# Designing a minibinder against a Streptomyces HNH protein

The target is a Streptomyces protein carrying an HNH endonuclease signature motif. The site is a largely helical surface bordered by loops, with both nonpolar and charged side chains.

Target sequence: MSGRTGTAALRRALEDAGRVVACEACLYGAARYTREDDKPVWTGLHIAHVVPVAADGPDDVGNLVILCRPCHESAPNTTSPDAFFSWLERRQASGDGPGMTGLRLLAEFLGDPQSLETFSHLPPEAVEDIARQAVREAGASLRPTVHFGQGGWNYETTRAVMAEAIRRAQARAAAPTASPAIAQESP

Starting 67-residue minibinder: MKKEYLSKKEFKEVLKSKEFKKEILKIVKKNTKDGPGAGEILEAFFEIPKLTSKHYHKKLEKLNKKL

Backbone model:
Amino acid sequence: MSGRTGTAALRRALEDAGRVVACEACLYGAARYTREDDKPVWTGLHIAHVVPVAADGPDDVGNLVILCRPCHESAPNTTSPDAFFSWLERRQASGDGPGMTGLRLLAEFLGDPQSLETFSHLPPEAVEDIARQAVREAGASLRPTVHFGQGGWNYETTRAVMAEAIRRAQARAAAPTASPAIAQESP
Amino acid sequence: MKKEYLSKKEFKEVLKSKEFKKEILKIVKKNTKDGPGAGEILEAFFEIPKLTSKHYHKKLEKLNKKL
């Protein structure tokens, strides 16, 4: 009757099955998985039934998918496993999931040491100011908008703004200045 | 004369350090907690270069104290 498996038991079953505890669509949470000492962290992750509980979908791991909330809300809500797994494959391939956007852009940013090196020698507060100014200027130049029906910029809009902001930040860090540090040196 | 810049090798050591990686994961976790929108990604864009600069200068200070 109320033999519904609790969330803790489902998480345990997925862990025991060897699943990586991250969004299986967009990889949200995958950075936690790569830490040496960390146990699985379920924060922000839902367990989705491929065949919904309302349609008598089973609680076995073959009918369960780990999804962040935005990907879970985007998943098809039908009784068709084929529809669900087809959607999952397309979302994985497109990289358009909200979690993937953040991880991909951060991985690209961190994976290019020259982008970080260019201005890392400046004081930390100056670097933050340069980065914030660069984002404002990129926004003014590119005039990004949200596609109809979306809650925010998609991946390619965000990527374009980030790329432009990085270019502007690098240029600003390289610009000649009447450095305040020179003016602060006593004669 | 004091060392003013890290070499590319020394900068890679900063990026690979356990301390830097722990702080990076904190920023990523904070900004992806509720599913990342553009605002959360842009906030990480501000925080990560600032953090990188902090660790850059920490490494530089350590090297300048050495002989």

Every structure and binding outcome described here is computed, not measured. Edits are always to the binder, and each mutant is made from and compared with the current lead, initially the starting design.

## The third helix and nearby residues

What happens with Lys18 to Arg, Leu42 to Lys and Phe46 to Ala?

Prediction: Affinity decreases sharply in the calculation, and no reliable complex emerges. Lys18 has no lasting contact, but Leu42 covers target Val135 and Trp153, and Phe46 covers target Ala131, Arg132 and Val135. Adding charge and removing a ring probably spoils this nonpolar patch.

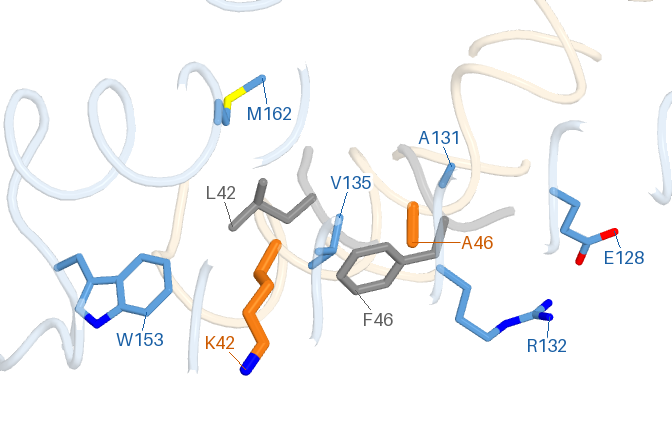
Phe46 to Ala and Leu42 to Lys near target Arg132, Val135 and Trp153, with old side chains gray, new ones orange and target residues blue. Dashes in these pictures mark polar contacts in a single prediction; a bond that most other predictions lack is treated as absent in the text.

How does a mutant with Thr32 to Asn, Pro36 to Tyr, Ala44 to Leu and His57 to Leu fare?

Prediction: It is a far poorer predicted binder, with an uncertain placement. In the lead, Thr32 has no steady partner, Pro36 grazes target Gly99, and Ala44 sits against target Leu106, where leucine may not fit. His57 hydrogen-bonds to the backbone of target Ser120, His121 and Leu122, which a leucine side chain cannot do.

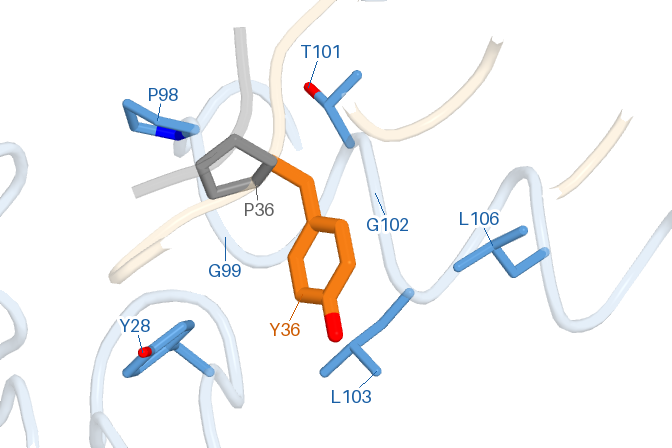
Pro36 to Tyr, overlaid on the earlier pose, near target Gly99, Gly102 and Leu103.

## The first helix and the aromatic contacts

What about Phe11 to Leu, Phe46 to Leu and Thr52 to Tyr?

Prediction: The calculation strongly disfavors this mutant and cannot place it dependably. Phe11, in the first helix, rests on target Pro113, Leu116 and Glu117. Both leucines offer less surface than the rings they replace, while tyrosine adds bulk where Thr52 only skims target Leu116 and Ser120. The individual effects cannot be separated.

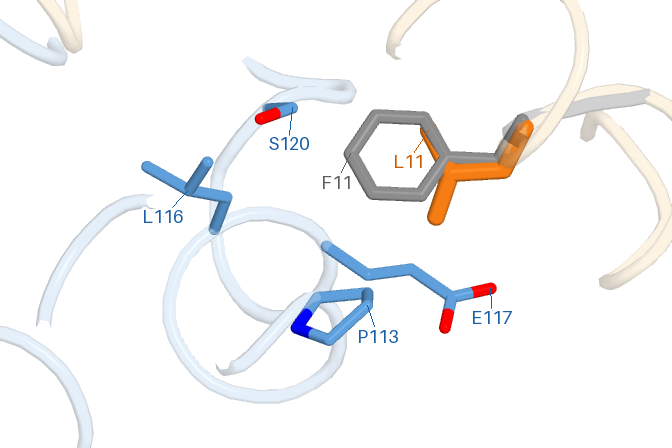
Phe11 to Leu, overlaid on the earlier pose, beside target Pro113, Leu116 and Glu117.

What follows from Phe11 to Trp, Ile41 to Val, Glu43 to Lys and Lys54 to Ala?

Prediction: This mutant badly underperforms in silico, leaving no trustworthy pose. Glu43 forms a salt bridge with target Arg132, which lysine would probably repel. Tryptophan may crowd the Phe11 site, and the other edits shorten side chains touching target Gly102, Thr158 and Met162 (Ile41) and target Pro124 (Lys54).

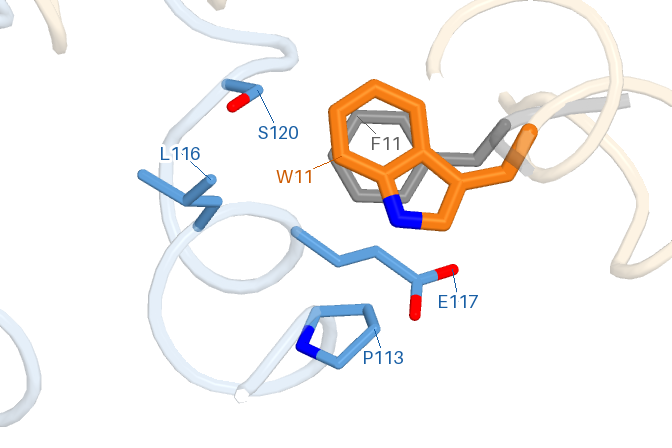
Phe11 to Trp, overlaid on the earlier pose, beside target Pro113, Leu116 and Glu117.

And Tyr5 to His, Asp34 to Ala and Phe46 to Leu?

Prediction: Computed affinity is essentially unchanged, so the starting design remains the lead. His5 preserves the contact with target His121, and Ala34 gains a backbone hydrogen bond to target Ala31. Leu46 still reaches target Ala131 and Arg132 but loses Val135. Leucine is thus tolerable at 46, at least in this combination.

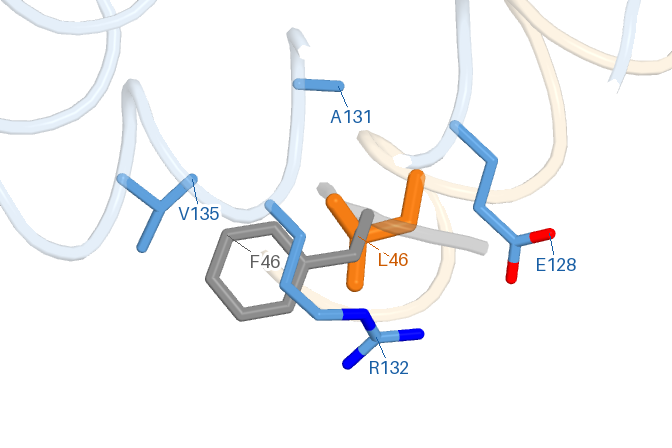
Phe46 to Leu near target Ala131, Arg132 and Val135.

What is the effect of Lys18 to Gln, Phe46 to Arg and His57 to Phe?

Prediction: The set is computed to be highly unfavorable, and its position on the target is unresolved. Arginine at 46 would bring positive charge beside target Arg132. Phenylalanine keeps a ring at 57 but lacks the nitrogens with which histidine can bond to the target backbone.

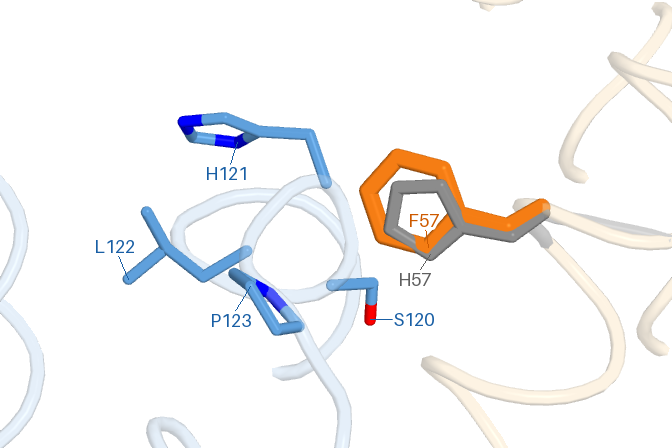
His57 to Phe, overlaid on the earlier pose, beside target Ser120, His121 and Leu122.

## The binder's loops

How do Tyr5 to Arg, Pro36 to Val and Ala38 to Ser perform?

Prediction: This mutant is a much better predicted binder and becomes the current lead. Where Pro36 only brushed target Gly99, Val36 nestles against target Leu27, Gly102 and Leu103, and its backbone hydrogen-bonds to target Leu27, Gly29 and Tyr155. Unlike proline, valine has a backbone NH to donate, which may help seat the loop.

Arg5 adds a hydrogen bond to target His121, and Ser38 reaches target Thr158 as well as Trp153. Any of the three edits could contribute.

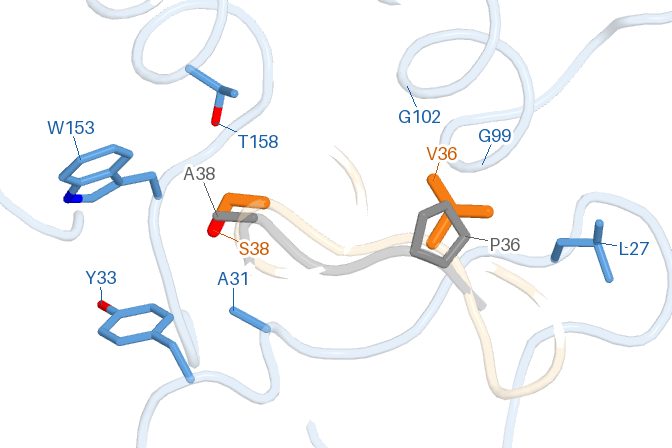
Pro36 to Val and Ala38 to Ser, with the old binder overlaid on the new pose, near target Leu27, Gly102, Trp153 and Thr158.

## Along the third helix

What do Ile24 to Ala, Phe45 to Arg and Lys50 to Arg do?

Prediction: Predicted affinity decreases greatly, with no credible docking. The edits shorten Ile24, which touches target Leu110, and put a charge where Phe45 meets target Phe109, Val135, Met162, Ala165 and Ile166. They also reshape Lys50, which forms salt bridges with target Glu125 and Glu128. Which change matters is unclear.

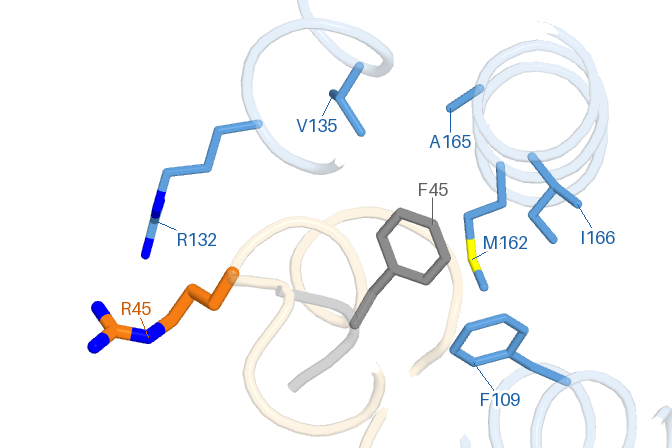
Phe45 to Arg, overlaid on the earlier pose, among target Phe109, Val135, Met162 and Ile166.

What about Asp34 to Asn, Phe45 to Arg, Pro49 to Glu and Lys54 to Ile?

Prediction: The mutant is favored by the calculation and takes over as lead. Arg45 retains contact with target Phe109, Met162 and Ile166, presumably through its long hydrocarbon stem, so arginine here is not harmful in every setting. Glu49 keeps proline's contacts with target Phe109 and Phe119 and may suit a helix better. Ile54 stays against target Pro124, while Asn34 loses a backbone hydrogen bond to target Arg32.

Binder Lys8 gains a salt bridge with target Glu117, but Lys50 loses its salt bridges and Arg5 its hydrogen bond. The contacts alone do not explain the gain.

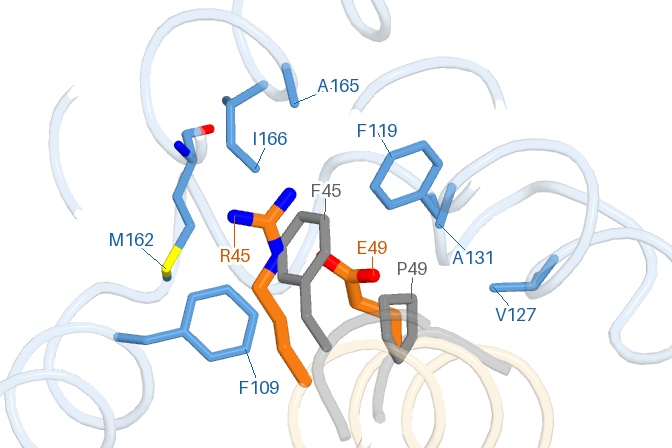
Phe45 to Arg and Pro49 to Glu near target Phe109, Phe119, Met162 and Ile166.

How does the lead respond to Arg5 to Phe, Arg45 to Phe and Glu47 to Lys?

Prediction: The result is strongly disfavored by the calculation, and no clear binding mode appears. Arg5 lies against target His121, and Glu47 only just reaches target Glu128. Phe45 was accommodated in earlier leads, so the surrounding sequence or the accompanying edits may be responsible.

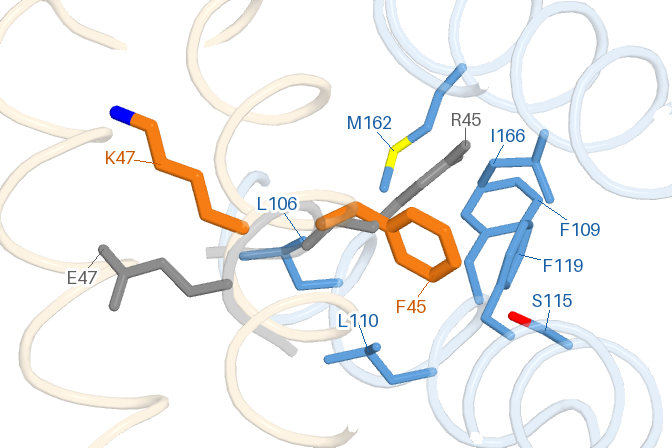
Arg45 to Phe and Glu47 to Lys, with target Leu106, Phe109, Met162 and Ile166.

What comes of Ser38 to Ile, Ile41 to Glu and Ser53 to Gln?

Prediction: This is a much poorer predicted binder, lacking a dependable pose. Glutamate would bury a charge where Ile41 meets target Gly102 and Leu106. Larger residues may also crowd target Trp153 beside Ser38, or disrupt the hydrogen bonds from Ser53 to the backbone of target Ser120 and Leu122.

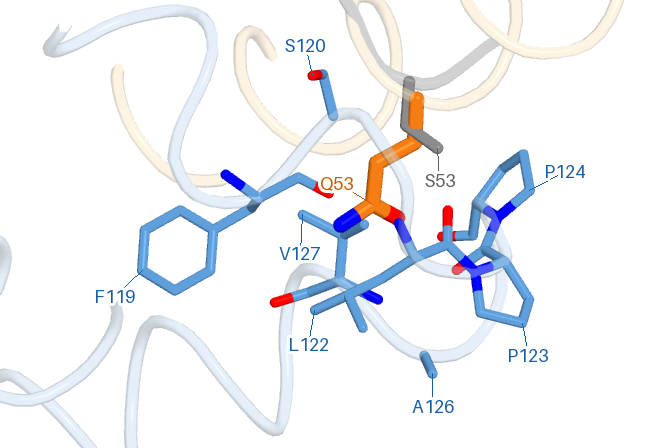
Ser53 to Gln, overlaid on the earlier pose, near target Ser120, Leu122 and Pro124.

## The rim of the interface and the third helix

What happens with Lys12 to Leu, Ile24 to Ala and Glu40 to Gln?

Prediction: This mutant outperforms the lead in silico and replaces it. Lys12 had no stable partner, whereas Leu12 makes a nonpolar contact with target Pro113. Gln40 hydrogen-bonds to the backbone of target Ala30, which Glu40 merely grazed, plausibly because an amide can donate a hydrogen bond. Ala24 gives up the contact with target Leu110, which appears dispensable here.

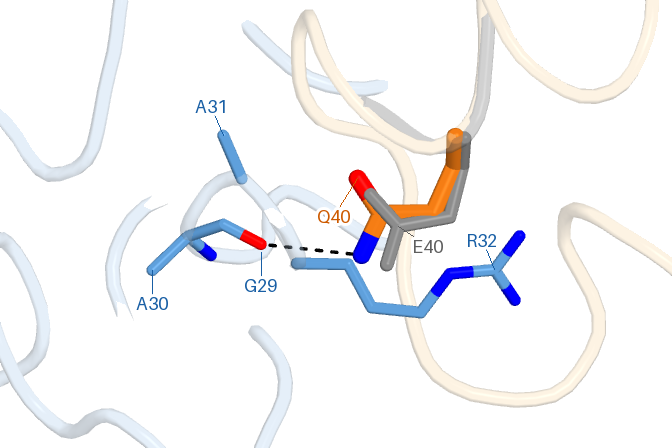
Glu40 to Gln beside target Ala30, Ala31 and Arg32.

How do Gly37 to Ala, Glu49 to Lys and Thr52 to Asp compare?

Prediction: Computed affinity decreases steeply, and the complex becomes uncertain. Gly37, close to target Gly29, may give the loop a shape that alanine resists. The other edits reverse the charge beside target Phe119 and add one near target Leu116 and Ser120.

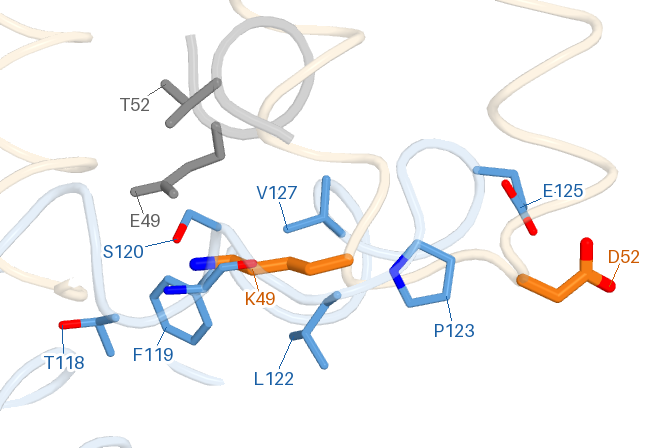
Glu49 to Lys and Thr52 to Asp, overlaid on the earlier pose, near target Phe119 and Ser120.

And Leu12 to Val, Glu49 to Ser and Ile54 to Gly?

Prediction: Together they are computed to be very unfavorable, with no convincing placement. The edits shrink side chains that touch target Pro113, Phe119 and Pro124, respectively. Glycine may also loosen the helix.

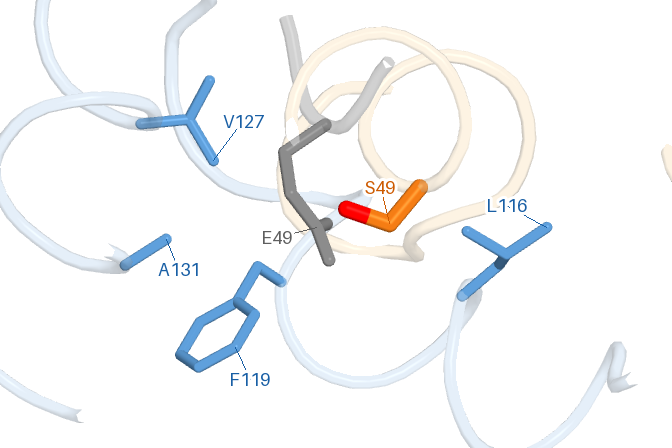
Glu49 to Ser, overlaid on the earlier pose, near target Leu116 and Phe119.

What is the outcome of Lys33 to Arg, Phe46 to Leu, Glu47 to Arg and Ser53 to Asn?

Prediction: The mutant underperforms by a wide margin in silico and cannot be positioned reliably. Lys33 hardly reaches target Val20, and Glu47 has a backbone hydrogen bond with target Glu128. Since Leu46 was tolerated once before, a plausible cause is asparagine crowding the spot where Ser53 bonds to the backbone of target Leu122, though nothing isolates it.

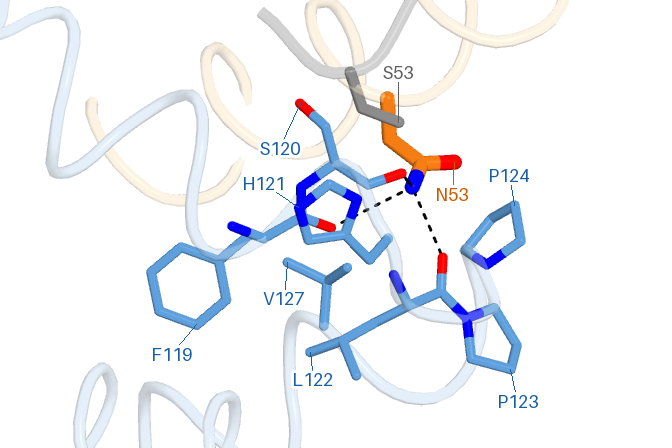
Ser53 to Asn near target Ser120, Leu122 and Pro124.

What about Gln40 to Met, Glu43 to Asn and Tyr56 to Phe?

Prediction: The calculation heavily disfavors this mutant, whose pose is doubtful. Methionine cannot reproduce the Gln40 hydrogen bond to target Ala30, and asparagine lacks the charge that pairs Glu43 with target Arg32 and Arg132. Phe56 drops a hydroxyl beside target Ser120 and His121. The lost polar interactions probably matter.

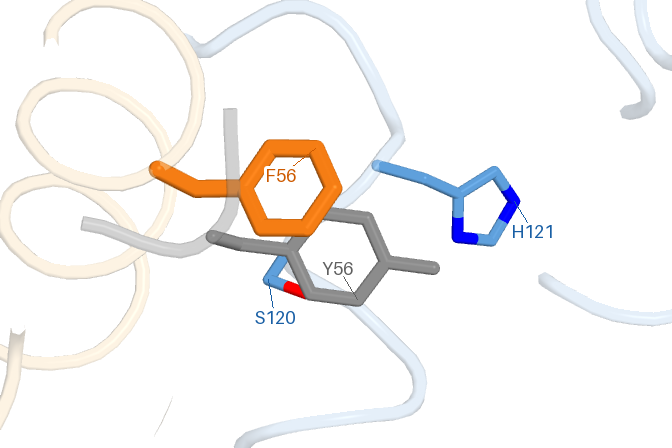
Tyr56 to Phe beside target Ser120 and His121.

## What the target wants from a binder

The best design is the lead completed by Lys12 to Leu, Ile24 to Ala and Glu40 to Gln. It is a far better predicted binder than the start, with a confidently modelled interface.

Final sequence: MKKERLSKKEFLEVLKSKEFKKEALKIVKKNTKNGVGSGQILEARFEIEKLTSIHYHKKLEKLNKKL

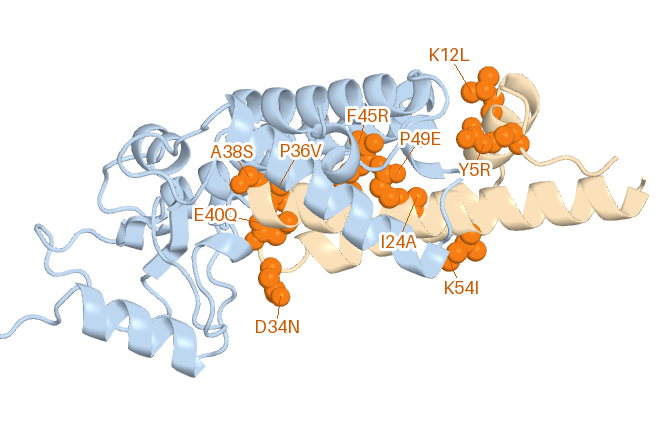
The final complex, with the target pale blue, the binder pale orange and side chains that differ from the start as orange spheres.

Because edits came in groups, preferences at single positions are inferences. The predictions favor nonpolar binder residues at the main contacts: Phe11 and Leu12 against target Pro113, Ile41 against target Leu106 and Phe109, Leu42 against target Trp153, and Phe46 against target Val135. They also favor Val36, whose backbone bonds to target Leu27 and Gly29. Position 45 can take a long or large side chain beside target Phe109, with the final Arg45 also hydrogen-bonding to target Ser115.

Among polar contacts, the predictions favor acidic Glu43 facing target Arg32 and Arg132, and hydrogen-bonding side chains at Arg5, Gln40, Ser53 and His57, which engage target Ala30, His121 and Leu122. They argue against charge at binder positions 41, 42 and 46, bulk at 44 and 53, trimming the side chains at 49 and 54, and removing the charge at 43 or the polar ring at 57.